Designing a minibinder against a bacterial nucleotidyltransferase

A phenylalanine stands out on one helix of our target, a bacterial nucleotidyltransferase, and side chains from two helices of an 85-residue minibinder gather around it. Every structure and outcome here comes from computation, with no assay behind it.

Target sequence: MEGKNSRWQFRLKSHSDALASIEEIIPRYKDLNELEKDGLVQRFEFTVELVWKVMQDYLRETGYQGLSGPRPVIIQMGADGLIDPFMWNEILSTRNELSHIYDEDRSREHLDHIIFDYIPTLQQFQNKMLNLV

Starting binder: PRINYRKNIFKLLQKYLKKYAGPKNDKKVEKAFDKLVKEYDELEEDEDEDDDDWDEKEEKKDQKFFDAAWELLKALEKLKKKKKQ

Computed backbone of the complex, before any changes:
């Protein structure tokens, strides 16, 4: 049965825990103070870091070699029809921008996109990968 | 094989190019596509590694291909936003 515990399935569990930590905050989004907003951004960055590694582990298990790093992994996942590569390009670009921002006000400018565009996309990916188990 | 998954990426981006660029060609999209074609052709020329040594040169060529693919995707994203209507 294809439900054996593979590396990408173990990492998917870690990704799911990180995503859940964001999901618990979402109902209070409009009531978050600045520290909580900064924490949400940091949780998003961490969650995105985990998710492309899930993708990398998945692709390697299916036989792809030489795919290292988030860009080749996301493009190949798109070519395989598992994700929308335009949305995931935007997600990765935002995560990369956030990792270089030293101004918390500029980091918070991404919050609406994170909550309303990127988190639902991460949830869709999580559900898709769980259905492969 | 490696060639097959790179070919799938190339075909995907050609499909997006046709869909979003159409008869209106953006200079940035054309430059990014020309770069992708160049890097793809270079990968096909060097794919006869007979002694199993995958070295830094092969990794850098893959990096250049994926960087070109990423830049084309970014350029197409801008065209996609214009066509979302």
């Amino acid at each position: 049965m294809e439900g054996k515990n593979s590396r990408w399935q173990f990492r998917l569990k870690s990704h799911s825990d990180a995503l859940a930590s964001i999901e618990e905050i979402i109902p209070r989004y409009k009531d978050l103070n600045e520290l909580e907003k900064d924490g949400l951004v940091q949780r998003f960055e961490f969650t995105v870091e985990l998710v492309w590694k899930v993708m990398q582990d998945y692709l390697r298990e299916t036989g792809y070699q030489g795919l290292s790093g988030p860009r080749p992994v996301i493009i190949q996942m798109g070519a395989d029809g598992l994700i929308d590569p335009f949305m995931w390009n935007e997600i990765l670009s935002t995560r990369n921008e956030l990792s270089h921002i030293y101004d918390e006000d500029r980091s918070r400018e991404h919050l609406d996109h994170i909550i309303f565009d990127y988190i639902p996309t991460l949830q869709q990916f999580q559900n898709k990968m769980l259905n492969l188990v | 094989p490696r060639i097959n998954y790179r070919k799938n990426i190339f075909k995907l981006l050609q499909k997006y190019l046709k869909k979003y660029a159409g008869p209106k060609n953006d200079k940035k999209v054309e430059k990014a596509f020309d770069k992708l074609v160049k890097e793809y052709d270079e990968l096909e020329e060097d794919e006869d590694e007979d002694d199993d040594d995958w070295d830094e040169k092969e990794e850098k060529k893959d990096q250049k291909f994926f960087d070109a693919a990423w830049e084309l995707l970014k350029a197409l994203e801008k065209l996609k936003k214009k066509k979302k209507q």

Each design mutates the parent sequence, the best binder so far, and its mutations are kept only if it does better.

Q: Will W54M/K80R let the binder engage the target more strongly?

A: No, about as strongly, by prediction. Met54 loses the tryptophan's contact with target Gly66, while Arg80 stays against target Phe86 and adds a salt bridge to Asp84. Loss and gain may cancel, or both may matter little.

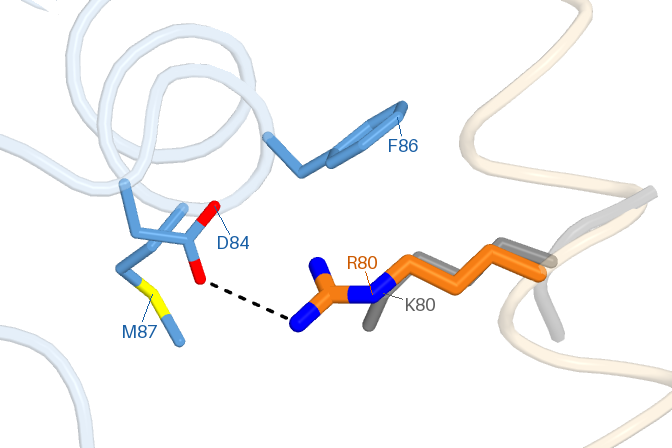
K80R near Asp84 and Phe86, with the old side chain gray, the new one orange and target residues blue. These views use one predicted model apiece and draw its polar contacts as dashes; some don't hold up in repeat predictions, and the text doesn't count them.

Q: Does I9R improve or worsen binding?

A: It worsens predicted binding. Ile9, on helix 1, rests against target Ile75 and Gln76; with arginine, the binder has no reliable placement. A long, charged side chain probably suits this partly nonpolar patch poorly.

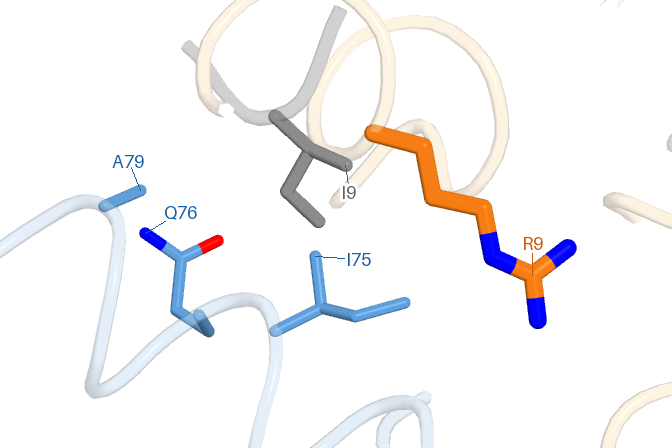
I9R beside target Ile75, Gln76 and Ala79.

Q: In your view, does K74Q make the binder stick better?

A: Yes, predicted binding improves, and K74Q enters the parent sequence. Both side chains only graze target Asn89 from helix 3, so the contacts leave the gain unexplained.

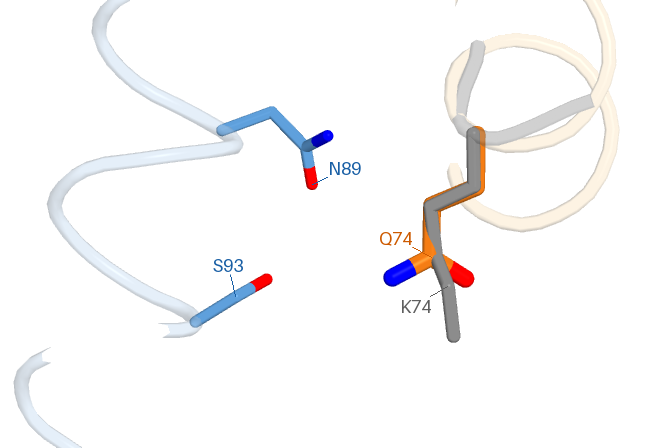
K74Q near target Asn89 and Ser93.

Q: Will Y5N/L12V/L73Y strengthen the binder's hold?

A: No, the modelled hold is far weaker. Tyr5 had met target Tyr64, Gln65 and Gln76, Leu12 had touched Ala79, and Leu73 had covered Pro85 and Phe86. The new complex is uncertain, and we cannot single out a cause.

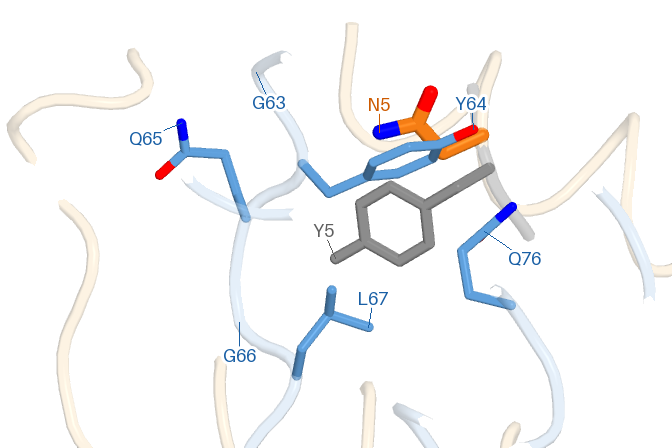
Y5N beside target Tyr64, Gln65 and Gln76.

Q: Can you tell whether F66I/W70D improves or worsens binding?

A: It worsens predicted binding greatly, leaving no dependable pose. On helix 3, Phe66 had lain against target Leu67 and Pro72, and Trp70 had spanned Arg71, Ile74, Ile75, Asn89 and Leu92. Removing both rings and adding a charge probably dismantles that packing.

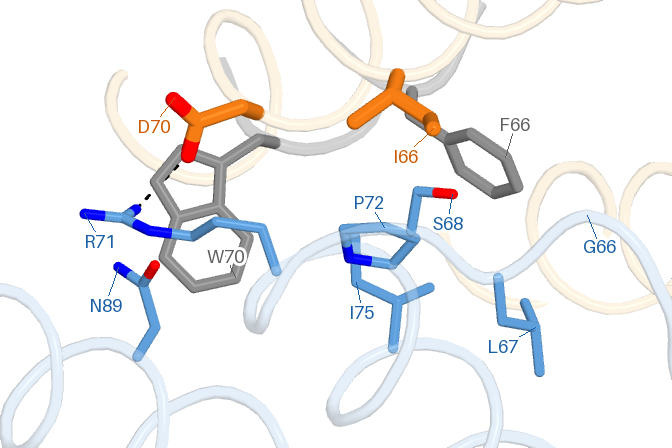
F66I/W70D with target Leu67, Arg71, Pro72 and Ile75.

Q: Does F66Y/E77N make the binder stick better?

A: Yes, computed binding improves, and both mutations are kept. Tyr66 preserves the ring's contacts with target Leu67 and Pro72. Asn77 removes a negative charge near target Glu90 and trades a hydrogen bond with Asn89 for one with the Phe86 backbone. Binder Gln74 also gains a hydrogen bond to target Ser93, and binder Lys81 a salt bridge to Glu90. Relieved repulsion is a plausible reason, though neither mutation is tested alone.

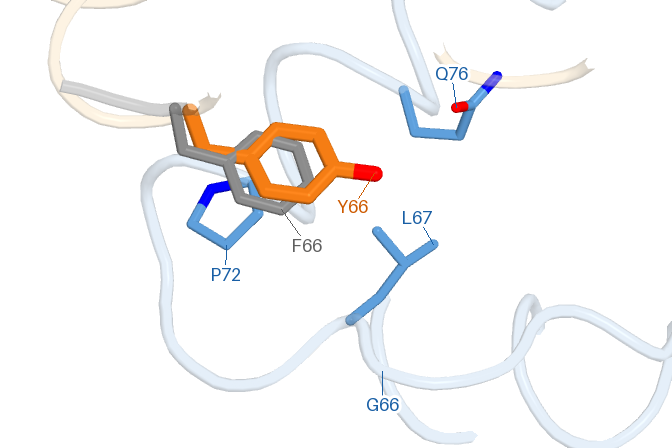
F66Y beside target Leu67, Pro72 and Gln76.

Q: Will Y5N alone let the binder engage more strongly?

A: No, about as strongly in the prediction. Asn5 still touches target Tyr64; binder Arg2 gains a hydrogen bond to Gln65, while Ile9 loses contact with Gln76. The ring at position 5 seems dispensable here.

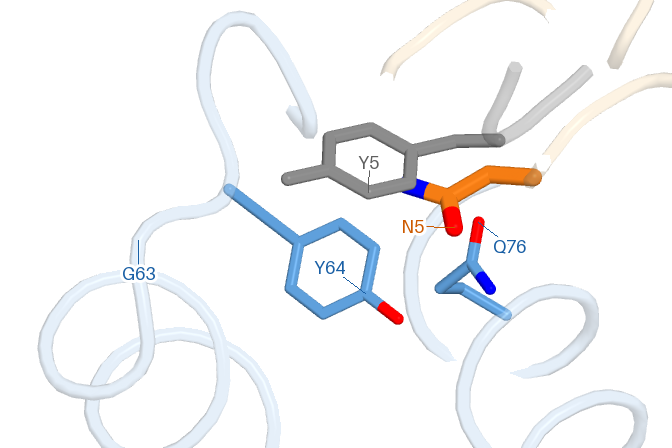
Y5N near target Gly63, Tyr64 and Gln76.

Q: Does Q14E help or hurt binding?

A: Neither; the prediction looks neutral. Neither side chain at this helix 1 position keeps contact with the target, which probably explains the tolerance.

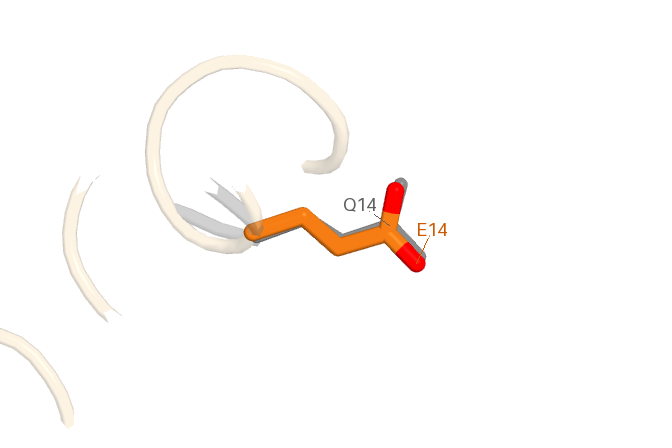
Q14E, with no target residue close enough to draw.

Q: Would you expect N77Q to make the binder stick better?

A: No, predicted binding gets worse. Gln77 keeps the bond to target Phe86's backbone and adds one to Glu90, but binder Leu73 loses Asn89 and Gln74 loses its bond to Ser93. The extra methylene may unsettle its neighbours, costing more than the new hydrogen bond earns.

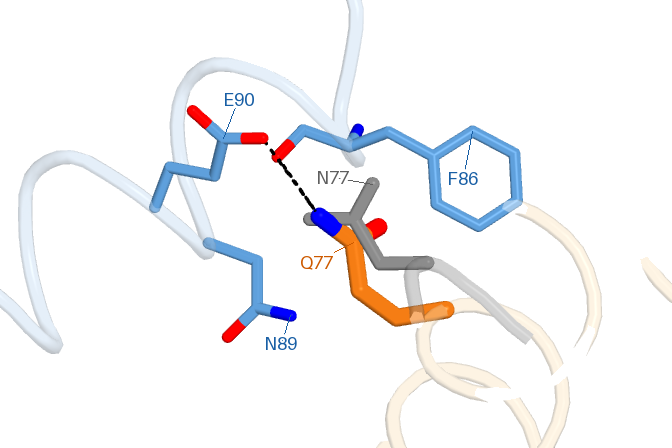
N77Q beside target Phe86, Asn89 and Glu90.

Q: Will W70V/L73A/Q74H tighten the interaction?

A: No, it is predicted to be far weaker, with no trustworthy pose. The mutations remove Trp70's broad ring, Leu73's reach to target Pro85, Phe86 and Asn89, and the glutamine bonded to Ser93. Shrinking two central side chains probably hollows out the interface.

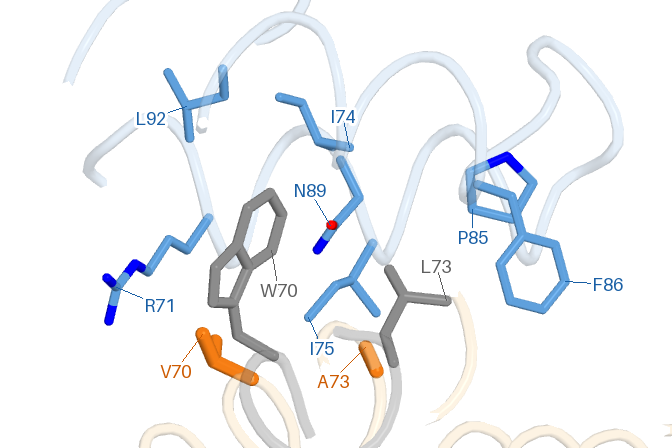
W70V/L73A overlaid on the parent's pose, with target Ile75, Phe86 and Asn89.

Q: Does L12A/Y16F/N77Q improve or worsen binding?

A: It sharply worsens modelled binding. Ala12 still touches target Ala79, and Phe16 still meets Pro85 and Phe86. Gln77 bonds to target Glu90 instead of the Phe86 backbone, and binder Lys81 stops packing against Glu90. N77Q alone costs less, so the helix 1 trims probably add to the damage.

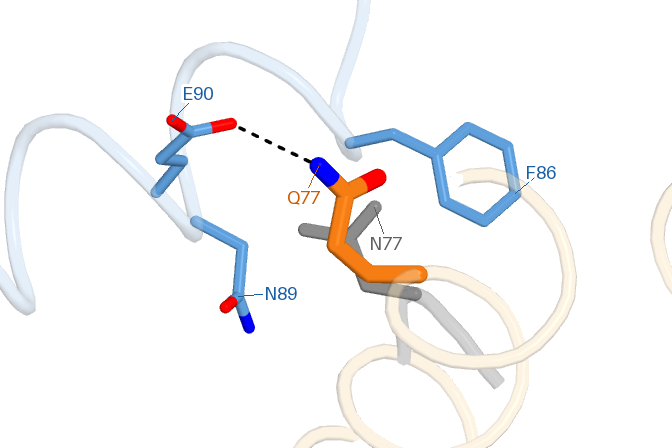
N77Q near target Phe86, Asn89 and Glu90.

Q: What about Y66F/L73W/K80F: does the binder stick better?

A: No, predicted binding is much worse, and the placement is doubtful. Phe66 merely restores the starting residue, so suspicion falls on the bulky rings replacing Leu73 and Lys80, which may crowd their shared partner, target Phe86.

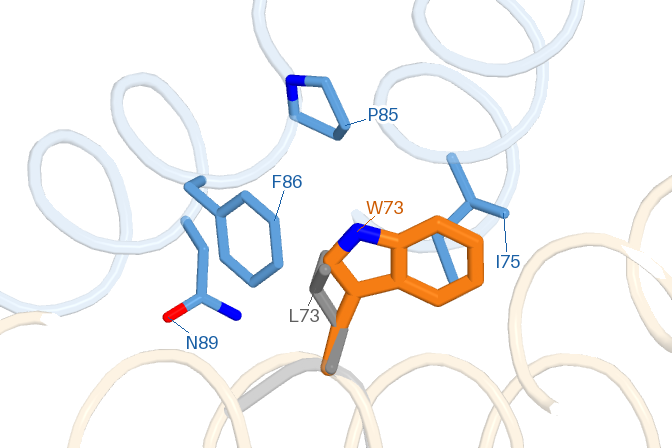
L73W overlaid on the parent's pose, with target Pro85, Phe86 and Asn89.

Q: Will Y16W/Y66L/K80A let the binder engage more strongly?

A: No, far less strongly, by prediction. Tyr16 and Lys80 had both touched target Phe86, and Tyr66 had covered Leu67 and Pro72. Reshaping both patches leaves no convincing pose, and the effects cannot be separated.

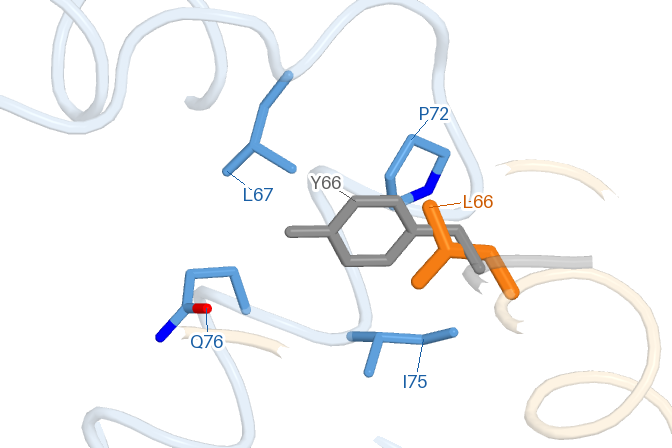
Y66L beside target Leu67, Pro72 and Ile75.

Q: Is D67E/L73E/K80R better or worse for binding?

A: Far worse in the model, and the binder sits differently. Position 67 loses its salt bridge to target Arg71. Glu73 now meets target Leu35 and Arg43, and Arg80 meets Asn33, both abandoning Phe86. Since K80R is tolerated earlier, a charge in Leu73's nonpolar seat is a likelier cause.

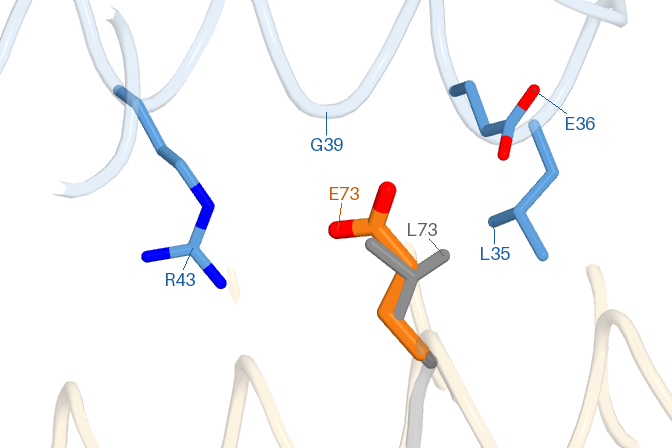
L73E with target Leu35, Glu36 and Arg43.

Q: Do you think W70H/L76V makes the binder stick better?

A: No, computed binding falls steeply, and no pose is secure. Histidine is smaller and more polar than the tryptophan lying across target Ile74, Ile75 and Leu92, while valine may fall short of Phe86, which Leu76 reaches.

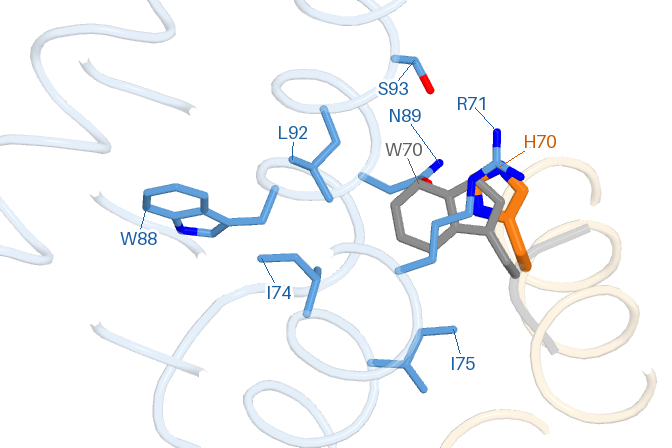
W70H among target Arg71, Ile74, Ile75, Asn89 and Leu92.

Q: Will R2N/A69K give a stronger hold?

A: No, a far weaker predicted hold, with the placement unresolved. Arg2 had only brushed target Gln65 and Gly66, and Ala69 had skimmed Ile75. Such light contacts explain little, though lysine may not fit where alanine sits.

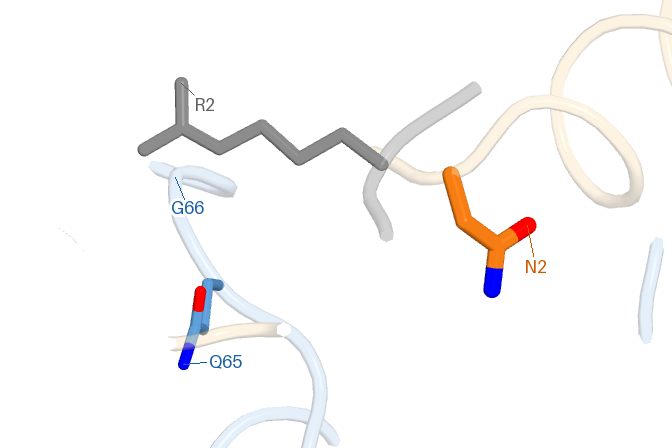
R2N overlaid on the parent's pose, near target Gln65 and Gly66.

Q: Does D52G improve or worsen binding?

A: Neither, according to the prediction. This binder loop position makes no lasting target contact as either aspartate or glycine.

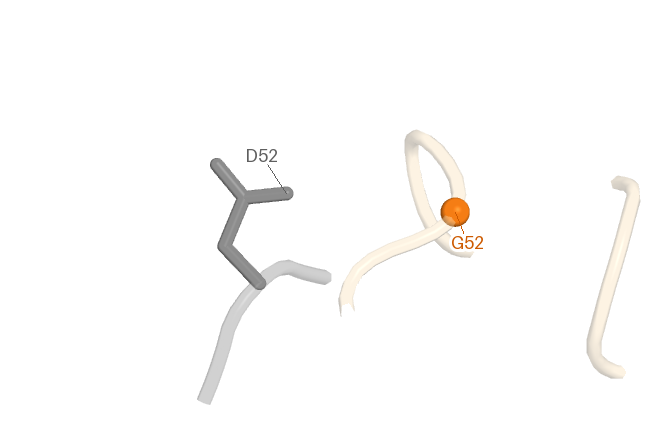
D52G, with no target residue near enough to show.

Q: Does L12E/D67L make the binder stick better?

A: No, predicted binding stays roughly level. Glu12 still touches target Ala79. Leu67 gives up the salt bridge to target Arg71, and Asn77 loses its bond to Phe86. In possible compensation, binder Asn8 bonds to Ala79's backbone, and Tyr66 and Ala69 settle against target Ile75.

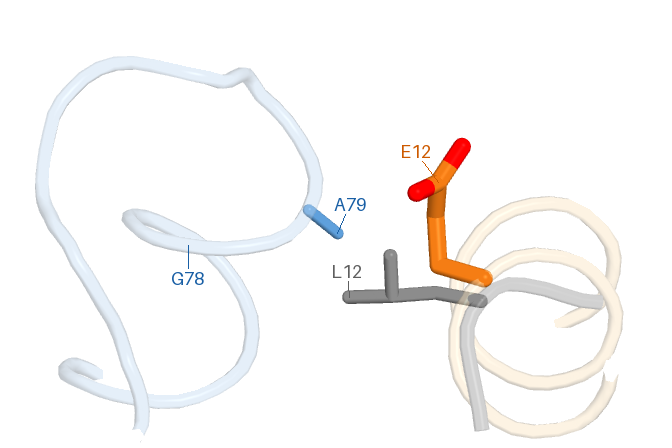
L12E beside target Gly78 and Ala79.

Q: Will P1S/I9V/D62Q let the binder engage more strongly?

A: Yes, more strongly in the model, and all three are kept. Position 1 stays clear of the target. Val9 retains target Ile75 and Gln76 and adds Ala79. Where Asp62 had no stable contact, Gln62 hydrogen-bonds to the backbone of target Gln65 and Gly66, perhaps because its longer side chain can both donate and accept. Binder Tyr5 also gains target Leu67 and Gln76, and Tyr66 gains Ile75. No single mutation can claim the credit.

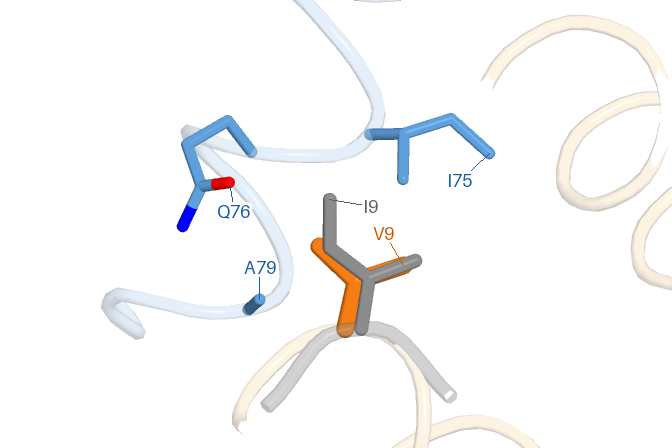
I9V beside target Ile75, Gln76 and Ala79.

The best design carries P1S/I9V/D62Q/F66Y/K74Q/E77N and is predicted to bind far better than the start, with a confidently modelled interface.

Final binder: SRINYRKNVFKLLQKYLKKYAGPKNDKKVEKAFDKLVKEYDELEEDEDEDDDDWDEKEEKKQQKFYDAAWELLQALNKLKKKKKQ

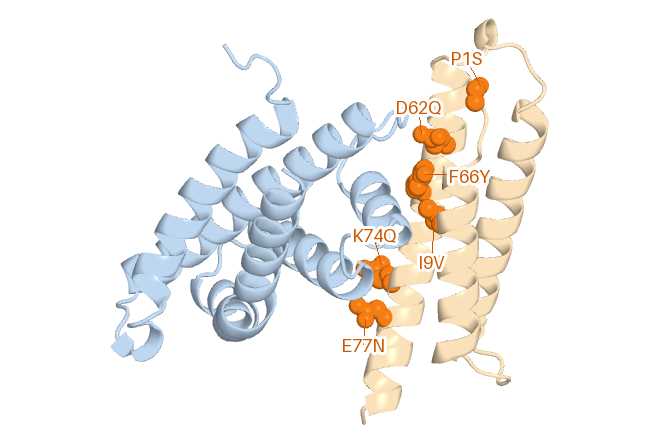
The final complex, with the target pale blue, the binder pale orange and mutated side chains as orange spheres.

So what does this target want? The predictions favor a nonpolar core on helix 3: tryptophan at binder position 70 across target Ile74, Ile75 and Leu92, leucine at 73 against Pro85 and Phe86, and an aromatic ring at 66 over Leu67 and Pro72. Helix 1 supplies valine or isoleucine at 9, while binder Tyr16, Tyr20, Leu76 and Lys80 surround target Phe86. Much of this rests on combined mutations, so individual requirements remain inferences.

At the edges, the predictions favor neutral amides: Gln62 for the target's loop backbone, Gln74 for its Ser93, and asparagine rather than glutamine at 77, with Lys81 pairing with target Glu90. Binder positions 5, 14 and 52 tolerate the substitutions tried. The predictions argue against arginine at 9, and against combinations that shrink Trp70, replace Leu73 or put lysine at 69.